The site on YtfP, a gamma-glutamylcyclotransferase family protein from Gammaproteobacteria, posed a problem of mixed chemistry: its helices present leucines and tyrosines among acidic and basic side chains, so a binder had to cover nonpolar surface while accommodating charges of both signs.

Target sequence: MTEDYLFVYGTLRKDNARHDLLHRYCEFIALGRLQGSLYQVSHYPGVILSDDSRQQVIGEVYRINNKELLLAQLDDYEECSASFCEPHEYVRSRHNITLADGGQLNAWVYLYNRPTTGLKLIPSGDYLNP

Starting antibody Fv: VH: EVQLVESGGGLVKPGGSLKLSCAASGFDLRLFQTSWVRQTPEKRLEWVAMIDPLLGEKYYPDSVKGRFTISRDNAKNTLYLQMSSLRSEDTAMYYCARDKFFVGLAYWGQGTLVTVSA VL: DIQMTQSPASQSASLGESVTITCLASQTVKNSLAWYQQKPGKSPQLLIYASSKFVDGVPSRFSGSGSGTKFSFKISSLQAEDFVSYYCQQDYTDLLTFGGGTKLEIK

Predicted complex (target, then binder):
Amino acid sequence: MTEDYLFVYGTLRKDNARHDLLHRYCEFIALGRLQGSLYQVSHYPGVILSDDSRQQVIGEVYRINNKELLLAQLDDYEECSASFCEPHEYVRSRHNITLADGGQLNAWVYLYNRPTTGLKLIPSGDYLNP
Amino acid sequence: EVQLVESGGGLVKPGGSLKLSCAASGFDLRLFQTSWVRQTPEKRLEWVAMIDPLLGEKYYPDSVKGRFTISRDNAKNTLYLQMSSLRSEDTAMYYCARDKFFVGLAYWGQGTLVTVSA
Amino acid sequence: DIQMTQSPASQSASLGESVTITCLASQTVKNSLAWYQQKPGKSPQLLIYASSKFVDGVPSRFSGSGSGTKFSFKISSLQAEDFVSYYCQQDYTDLLTFGGGTKLEIK
Repeated sequence: MTEDYLFVYGTLRKDNARHDLLHRYCEFIALGRLQGSLYQVSHYPGVILSDDSRQQVIGEVYRINNKELLLAQLDDYEECSASFCEPHEYVRSRHNITLADGGQLNAWVYLYNRPTTGLKLIPSGDYLNP
Repeated sequence: EVQLVESGGGLVKPGGSLKLSCAASGFDLRLFQTSWVRQTPEKRLEWVAMIDPLLGEKYYPDSVKGRFTISRDNAKNTLYLQMSSLRSEDTAMYYCARDKFFVGLAYWGQGTLVTVSA
Repeated sequence: DIQMTQSPASQSASLGESVTITCLASQTVKNSLAWYQQKPGKSPQLLIYASSKFVDGVPSRFSGSGSGTKFSFKISSLQAEDFVSYYCQQDYTDLLTFGGGTKLEIK
């Protein structure tokens, strides 16, 4: 039995006007945390993984109802599908997320795939409450 | 690379029928929202059909509802517009367009011309 | 249906000047408004979405603003290639509607 989850930490979060489109393909489960560093890339954020357990990125966890449709559209939105030239700015992979209740699951995450030198760290780890 | 190539336009008498095709490449047509948009001789843009990938639901404005039918052949990766009961006001350049999630109609073909005249 | 009223229908201007195009929606579309450029003989090209967000590669002289029912599109420091047609479009509803267009002509 394979459940697929999505972790969103940036422009897809619930206070974004485009958030409503996610409800067509997935259901909100909980807030969660990814061990990583959140950077301001441009008008959008990026996350890299961190070995420092004090660096936490806050996001929303969704259960995916239609994996093929959602991930194809998100890969196109994030410009990391096969129709875009490599190297991609973001890459999609599965990572462990700690839920607000302490539970854990693996979720799909779009990680920043370029150097972070010179980018501003968002110390809160929360794109909606920098 | 995403590409959309329309074909099947031509001259048709009022009351006639015509079927337009849009050959898609660089993406799976089954997985994305796709539309037909027309541009009149007066240069006005009008959306005329859309098919949603989630349940295959089809949408039309009142101006063409009941006369136009959007469909797709996923094996050929091709979108269609079946037009019937054509009127002179249906004369336009017909474009095929694909949605980019959260963005809008980011990918367009070059169009195929439909002329409806006596 | 949401009617989009775009003004002006045509505008003359000189190289290096700025122009502003306005769209009014018959009811709120929040920030769900796009701006397209269309060169002669070509299909429309999306420049701006969600009122003010840029498609990649769009020059910084273009900008969009507004929310609710009133939206503006501005071109600063006009270049020769900018004297083409522009359209707004709401995508707040599934029944997409376009503004009537603005043809920008060199003086």

All structures were computed, and the effect of each replacement was inferred from them, not measured. Binder residues carry the prefix HC (heavy chain) or LC (light chain), and unprefixed residues belong to the target. Numbering is sequential along each chain. Each round modified the best design so far, termed the template, and only improvements were carried forward.

In the starting model, HC F101 and HC F102 of CDR-H3 lay against a nonpolar patch around L21, while HC L31 and HC L54 met L69. Salt bridges joined HC R30 to E68, HC D52 to R24, HC R98 to D76 and HC K100 to E79.

In round 1, HC G26→T, LC N31→D and LC K53→S appeared to improve predicted binding. The glycine had only grazed S83, whereas threonine packed against it and hydrogen-bonded through both backbone and hydroxyl. The LC positions made little contact, so threonine was the plausible, though unisolated, contributor. All three entered the template.

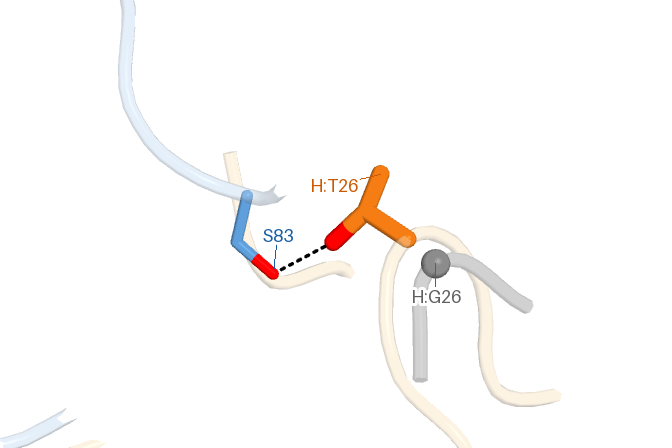
HC G26→T beside target S83, with the old side chain gray, the new one orange and the target blue. In every panel, a dashed line is a polar contact in that particular model; only those that persist from model to model count as bonds in the text.

Carrying HC L31→F, HC R98→Y and HC D99→Q, the modelled complex of round 2 appeared far less stable than the template. Phenylalanine kept the leucine's contacts, but tyrosine exchanged the salt bridge to D76 for a hydrogen bond and packing. Losing this charge pair, along with contacts at S83, may have contributed.

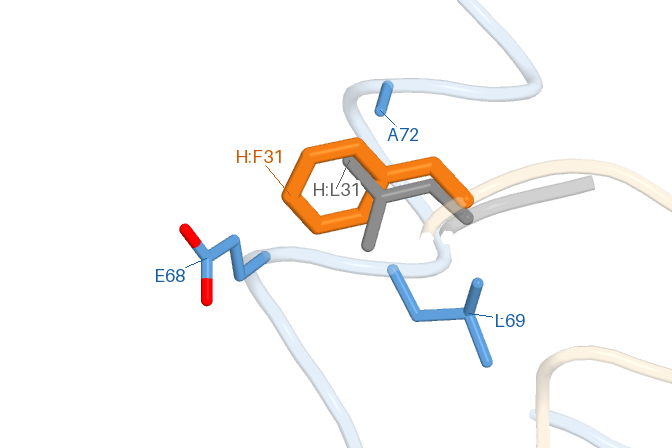
HC L31→F with target E68, L69 and A72.

Under HC T26→I, HC L54→D and HC L105→K in round 3, predicted affinity fell sharply. No reliable pose emerged, leaving the cause uncertain. The replacements removed the hydroxyl that bonded to S83 and put a charge where leucine had rested on R24, Y25 and L69.

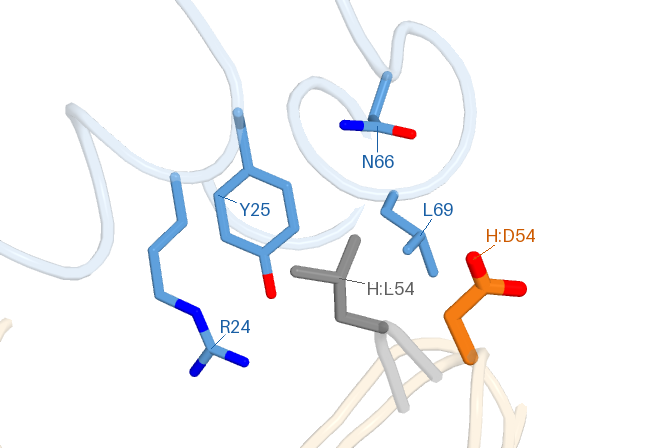
HC L54→D, laid onto the template's pose, with target R24, Y25, N66 and L69.

In round 4, HC G104→S, HC Y107→F and LC A50→V appeared to impair predicted binding. None of these positions had more than marginal contact before or after. The effect was possibly indirect, since HC V103 left Y77 and HC L54 shifted from Y25 to N66.

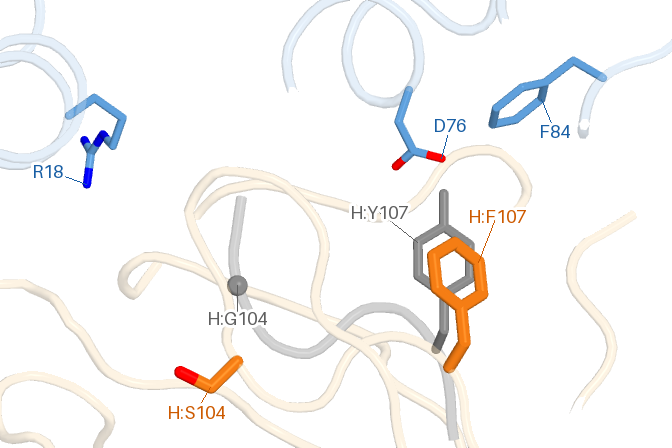
HC Y107→F and HC G104→S with target R18, D76 and F84.

With HC L54→V, HC D99→F and HC G104→R, the round 5 complex was predicted to be much less stable. The shorter valine lost the packing on R24, Y25 and L69, and arginine brought a positive charge near R24. These changes probably outweighed the new phenylalanine's contact with Q73.

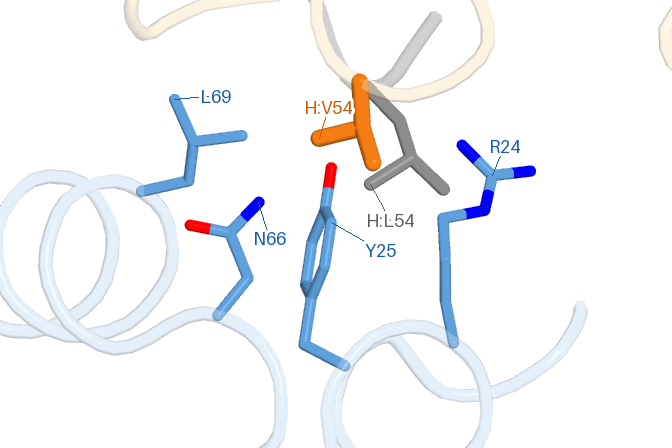
HC L54→V with target R24, Y25, N66 and L69.

Under HC T26→I, HC F102→L and HC G104→F in round 6, computed affinity dropped steeply. Isoleucine still touched S83 but made no hydrogen bond to it. Leucine met R18 and L21 while giving up L12 and Y77, suggesting a poorer fit, and the added phenylalanine found no lasting partner.

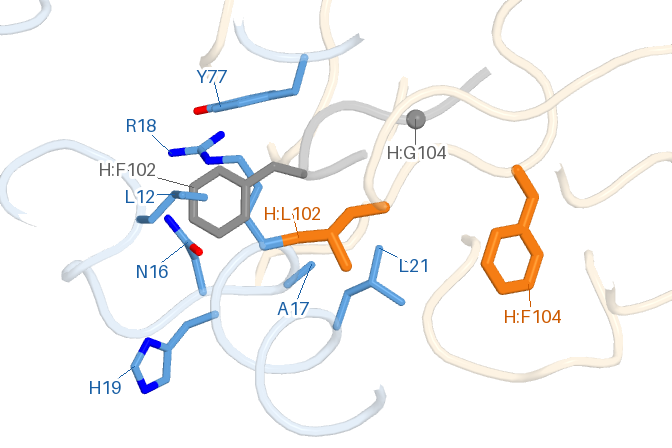
HC F102→L and HC G104→F with target L12, R18, L21 and Y77.

In round 7, HC L55→K and HC F102→I were predicted to improve binding. Isoleucine preserved the ring's packing on L12, R18 and Y77 and added a backbone hydrogen bond to R18, perhaps because a smaller side chain let the loop approach. HC K100 traded packing on Y77 for a salt bridge to D76. HC position 55 stayed clear of the target, although its contribution could not be excluded. Both replacements were retained.

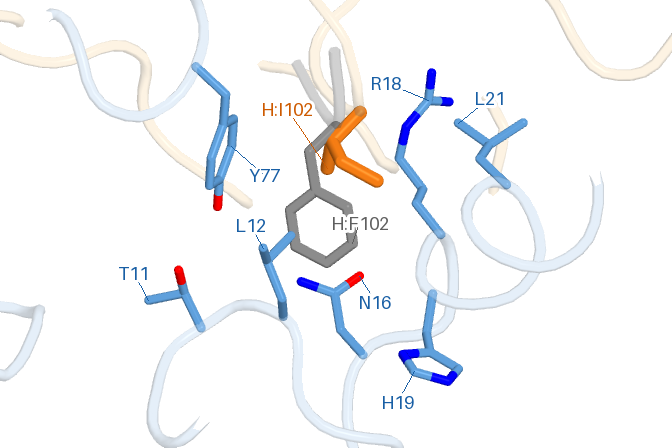
HC F102→I with target L12, R18, H19 and Y77.

Carrying HC R30→H, HC L54→N and LC S32→G, the modelled complex of round 8 appeared about as stable as the template, which was kept. Asparagine held L69 but not Y25, and the LC position remained peripheral. The salt bridges to E68 and R24 disappeared while HC D99 gained one to R18, so those pairs were either dispensable or compensated.

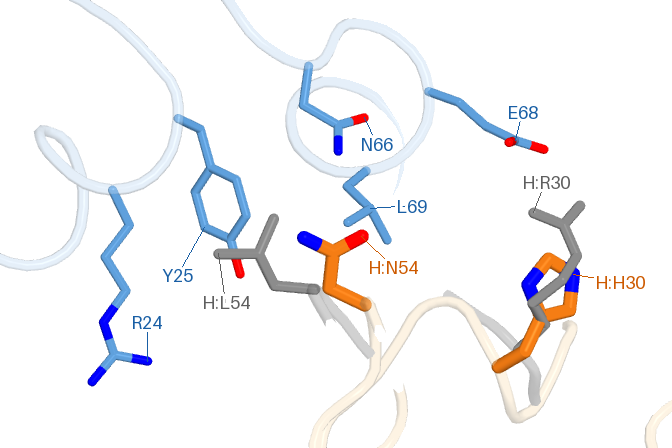
HC L54→N and HC R30→H with target Y25, E68 and L69.

Under HC L31→T, HC G104→M and HC Y107→L in round 9, predicted affinity moved far downward. The binder could not be placed with confidence. In the template, HC L31 had covered E68, L69 and A72, and HC Y107 had hydrogen-bonded to D76, roles that a small polar threonine and a leucine without a hydroxyl would probably fill poorly.

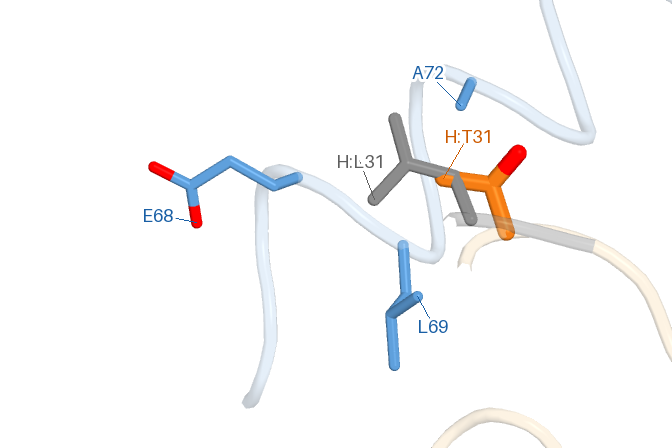
HC L31→T with target E68, L69 and A72.

In round 10, HC D99→H and HC F101→V appeared to impair predicted binding severely. Phenylalanine had spanned L21, L22, Y25, Q73 and L74, whereas valine reached only L21, Q73 and Y77, presumably leaving the patch underfilled. Histidine made no stable contact, and HC K100 lost its polar bonds to D76.

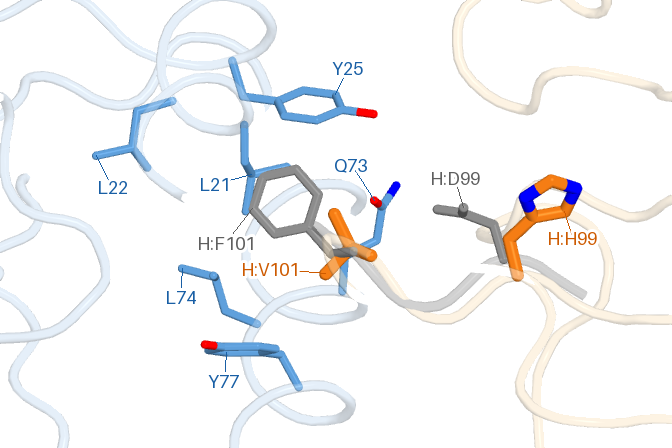
HC F101→V and HC D99→H with target L21, L22, Y25, Q73 and L74.

With HC L31→I, HC D52→T and HC F101→Y, the round 11 complex was computed to be far less stable. No dependable pose was available to explain this. Threonine removed the charge that paired with R24, and tyrosine may have pushed a hydroxyl among the target's leucines.

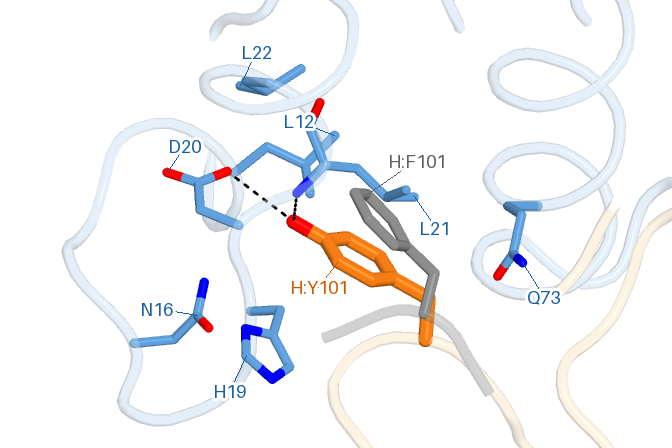
HC F101→Y with target L12, L21, L22 and Q73.

Under HC R30→K, HC L54→Y and LC Y49→P in round 12, expected affinity moved downward. Tyrosine maintained contact with Y25 and L69, but lysine did not reproduce the salt bridge to E68, and proline lost the packing on R18. Proline might also have strained the framework strand.

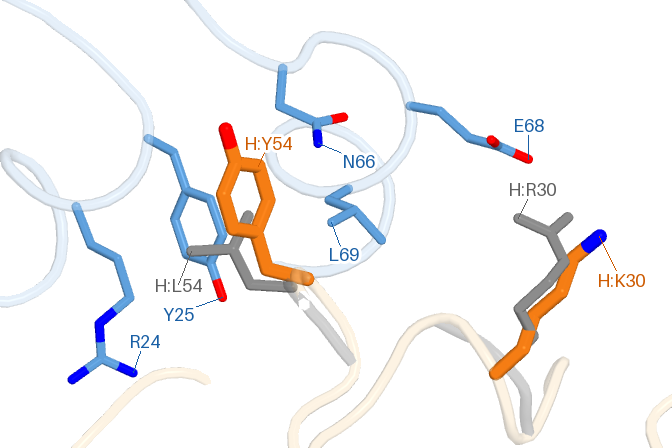
HC L54→Y and HC R30→K with target Y25, N66, E68 and L69.

In round 13, HC F101→I, HC Y107→T and LC D31→V were predicted to weaken binding greatly. The pose was too uncertain to assign new contacts. Removing both the ring on the leucine patch and the tyrosine that reached D76 offered a possible explanation.

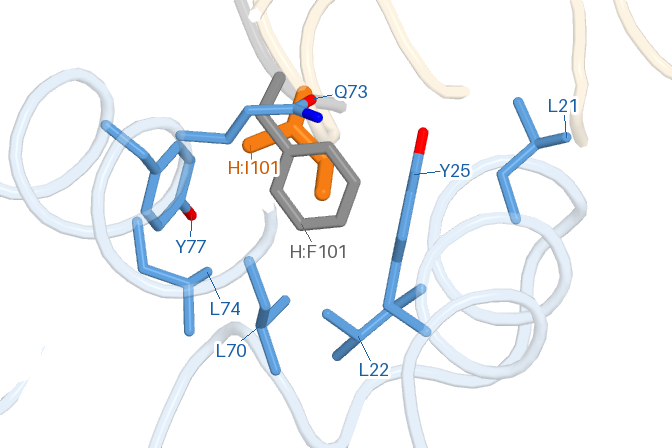
HC F101→I with target L21, L22, Y25 and L74.

Carrying HC D28→E, HC V103→I and LC F54→L, the modelled complex of round 14 appeared more stable than the template. Isoleucine lay on Y77 as valine had, and the other two positions made no persistent contact. The extra carbon may have covered the ring better, but the contacts did not explain the gain. This design became the template.

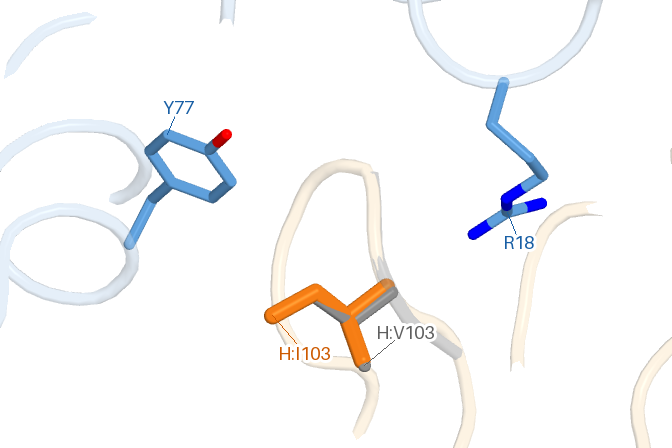
HC V103→I with target R18 and Y77.

Under HC Q33→E, HC I102→T and LC S53→W in round 15, predicted affinity declined sharply. Threonine packed only against L21, losing the isoleucine's contacts with L12, R18, H19 and Y77, consistent with a need for nonpolar bulk there. Glutamate had no regular partner, tryptophan merely brushed K14 and D15, and the bridge from HC D52 to R24 was lost.

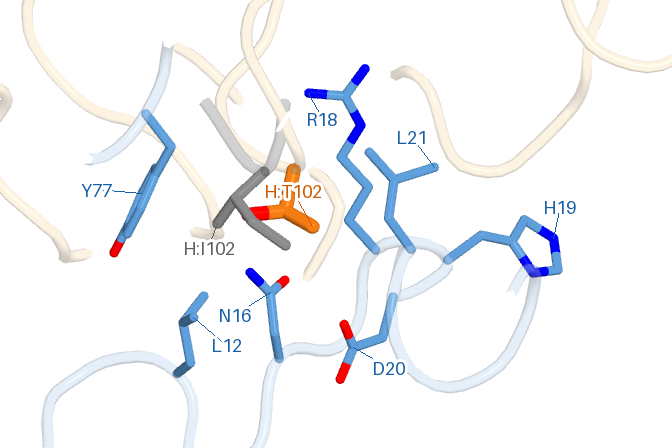
HC I102→T with target L12, R18, H19, L21 and Y77.

In round 16, HC F101→L and HC I102→L appeared to impair computed binding. HC L102 kept most of the isoleucine's contacts, including the backbone bond to R18, but HC L101 no longer reached L22, Y25 or L70. HC K100 also lost its salt bridge to D76. Nonpolar character alone thus seemed insufficient without matching size and shape.

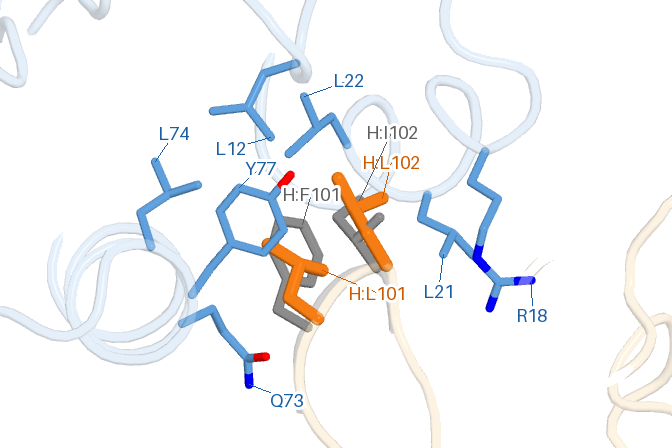
HC F101→L and HC I102→L with target L12, R18, L21, L74 and Y77.

With HC L31→I, HC D52→E and HC D99→N, the round 17 complex was predicted to be much less stable. Isoleucine kept A72 and the backbone bond to Q73 but lost E68 and L69, and the longer glutamate scarcely met R24. Asparagine only skimmed Q73 and D76, while HC K100 lost its bonds to D76. Together, these conservative replacements apparently disturbed the interface geometry.

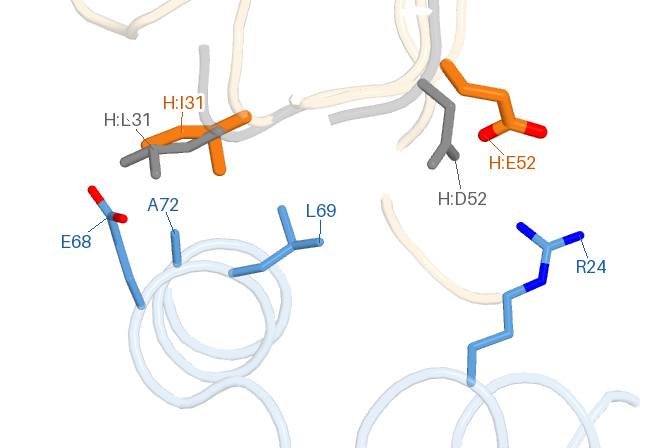
HC L31→I and HC D52→E with target R24, E68, L69 and A72.

The best design came from round 14 and was predicted to bind far better than the start, with a confidently modelled interface. It carried HC G26→T, HC D28→E, HC L55→K, HC F102→I, HC V103→I, LC N31→D, LC K53→S and LC F54→L.

Final sequence: VH: EVQLVESGGGLVKPGGSLKLSCAASTFELRLFQTSWVRQTPEKRLEWVAMIDPLKGEKYYPDSVKGRFTISRDNAKNTLYLQMSSLRSEDTAMYYCARDKFIIGLAYWGQGTLVTVSA VL: DIQMTQSPASQSASLGESVTITCLASQTVKDSLAWYQQKPGKSPQLLIYASSSLVDGVPSRFSGSGSGTKFSFKISSLQAEDFVSYYCQQDYTDLLTFGGGTKLEIK

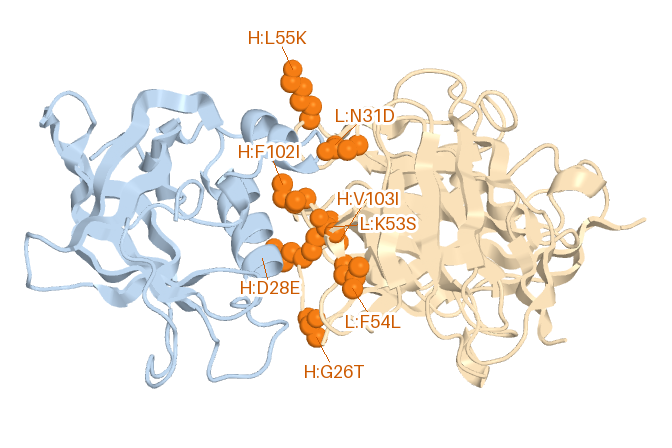
The final complex, with the target pale blue, the binder pale orange and side chains differing from the start as orange spheres.

Because replacements were always combined, preferences at single positions remained inferences. The predictions favored a nonpolar CDR-H3 core: phenylalanine at HC 101 across L21, L22, Y25, L70 and L74, isoleucine at HC 102 among L12, R18, H19 and Y77, and isoleucine at HC 103 on Y77. Beside this core they favored leucine at HC 31 against E68, L69 and A72, and a hydrogen-bonding threonine at HC 26 for S83. Complementary charges surrounded it, with HC R98 and HC K100 facing the acidic D76 and E79 region, HC D52 facing R24, and LC D91 facing R18. HC R30 and HC L54 seemed more negotiable, having changed together once without evident cost.

The predictions disfavored designs that shrank or hydroxylated HC F101, made HC 102 polar, reshaped HC L31 or placed a positive charge beside R24. Every design that replaced HC D99 or HC G104 also fared worse, although neither residue made much contact, suggesting that aspartate and glycine there helped CDR-H3 hold its shape.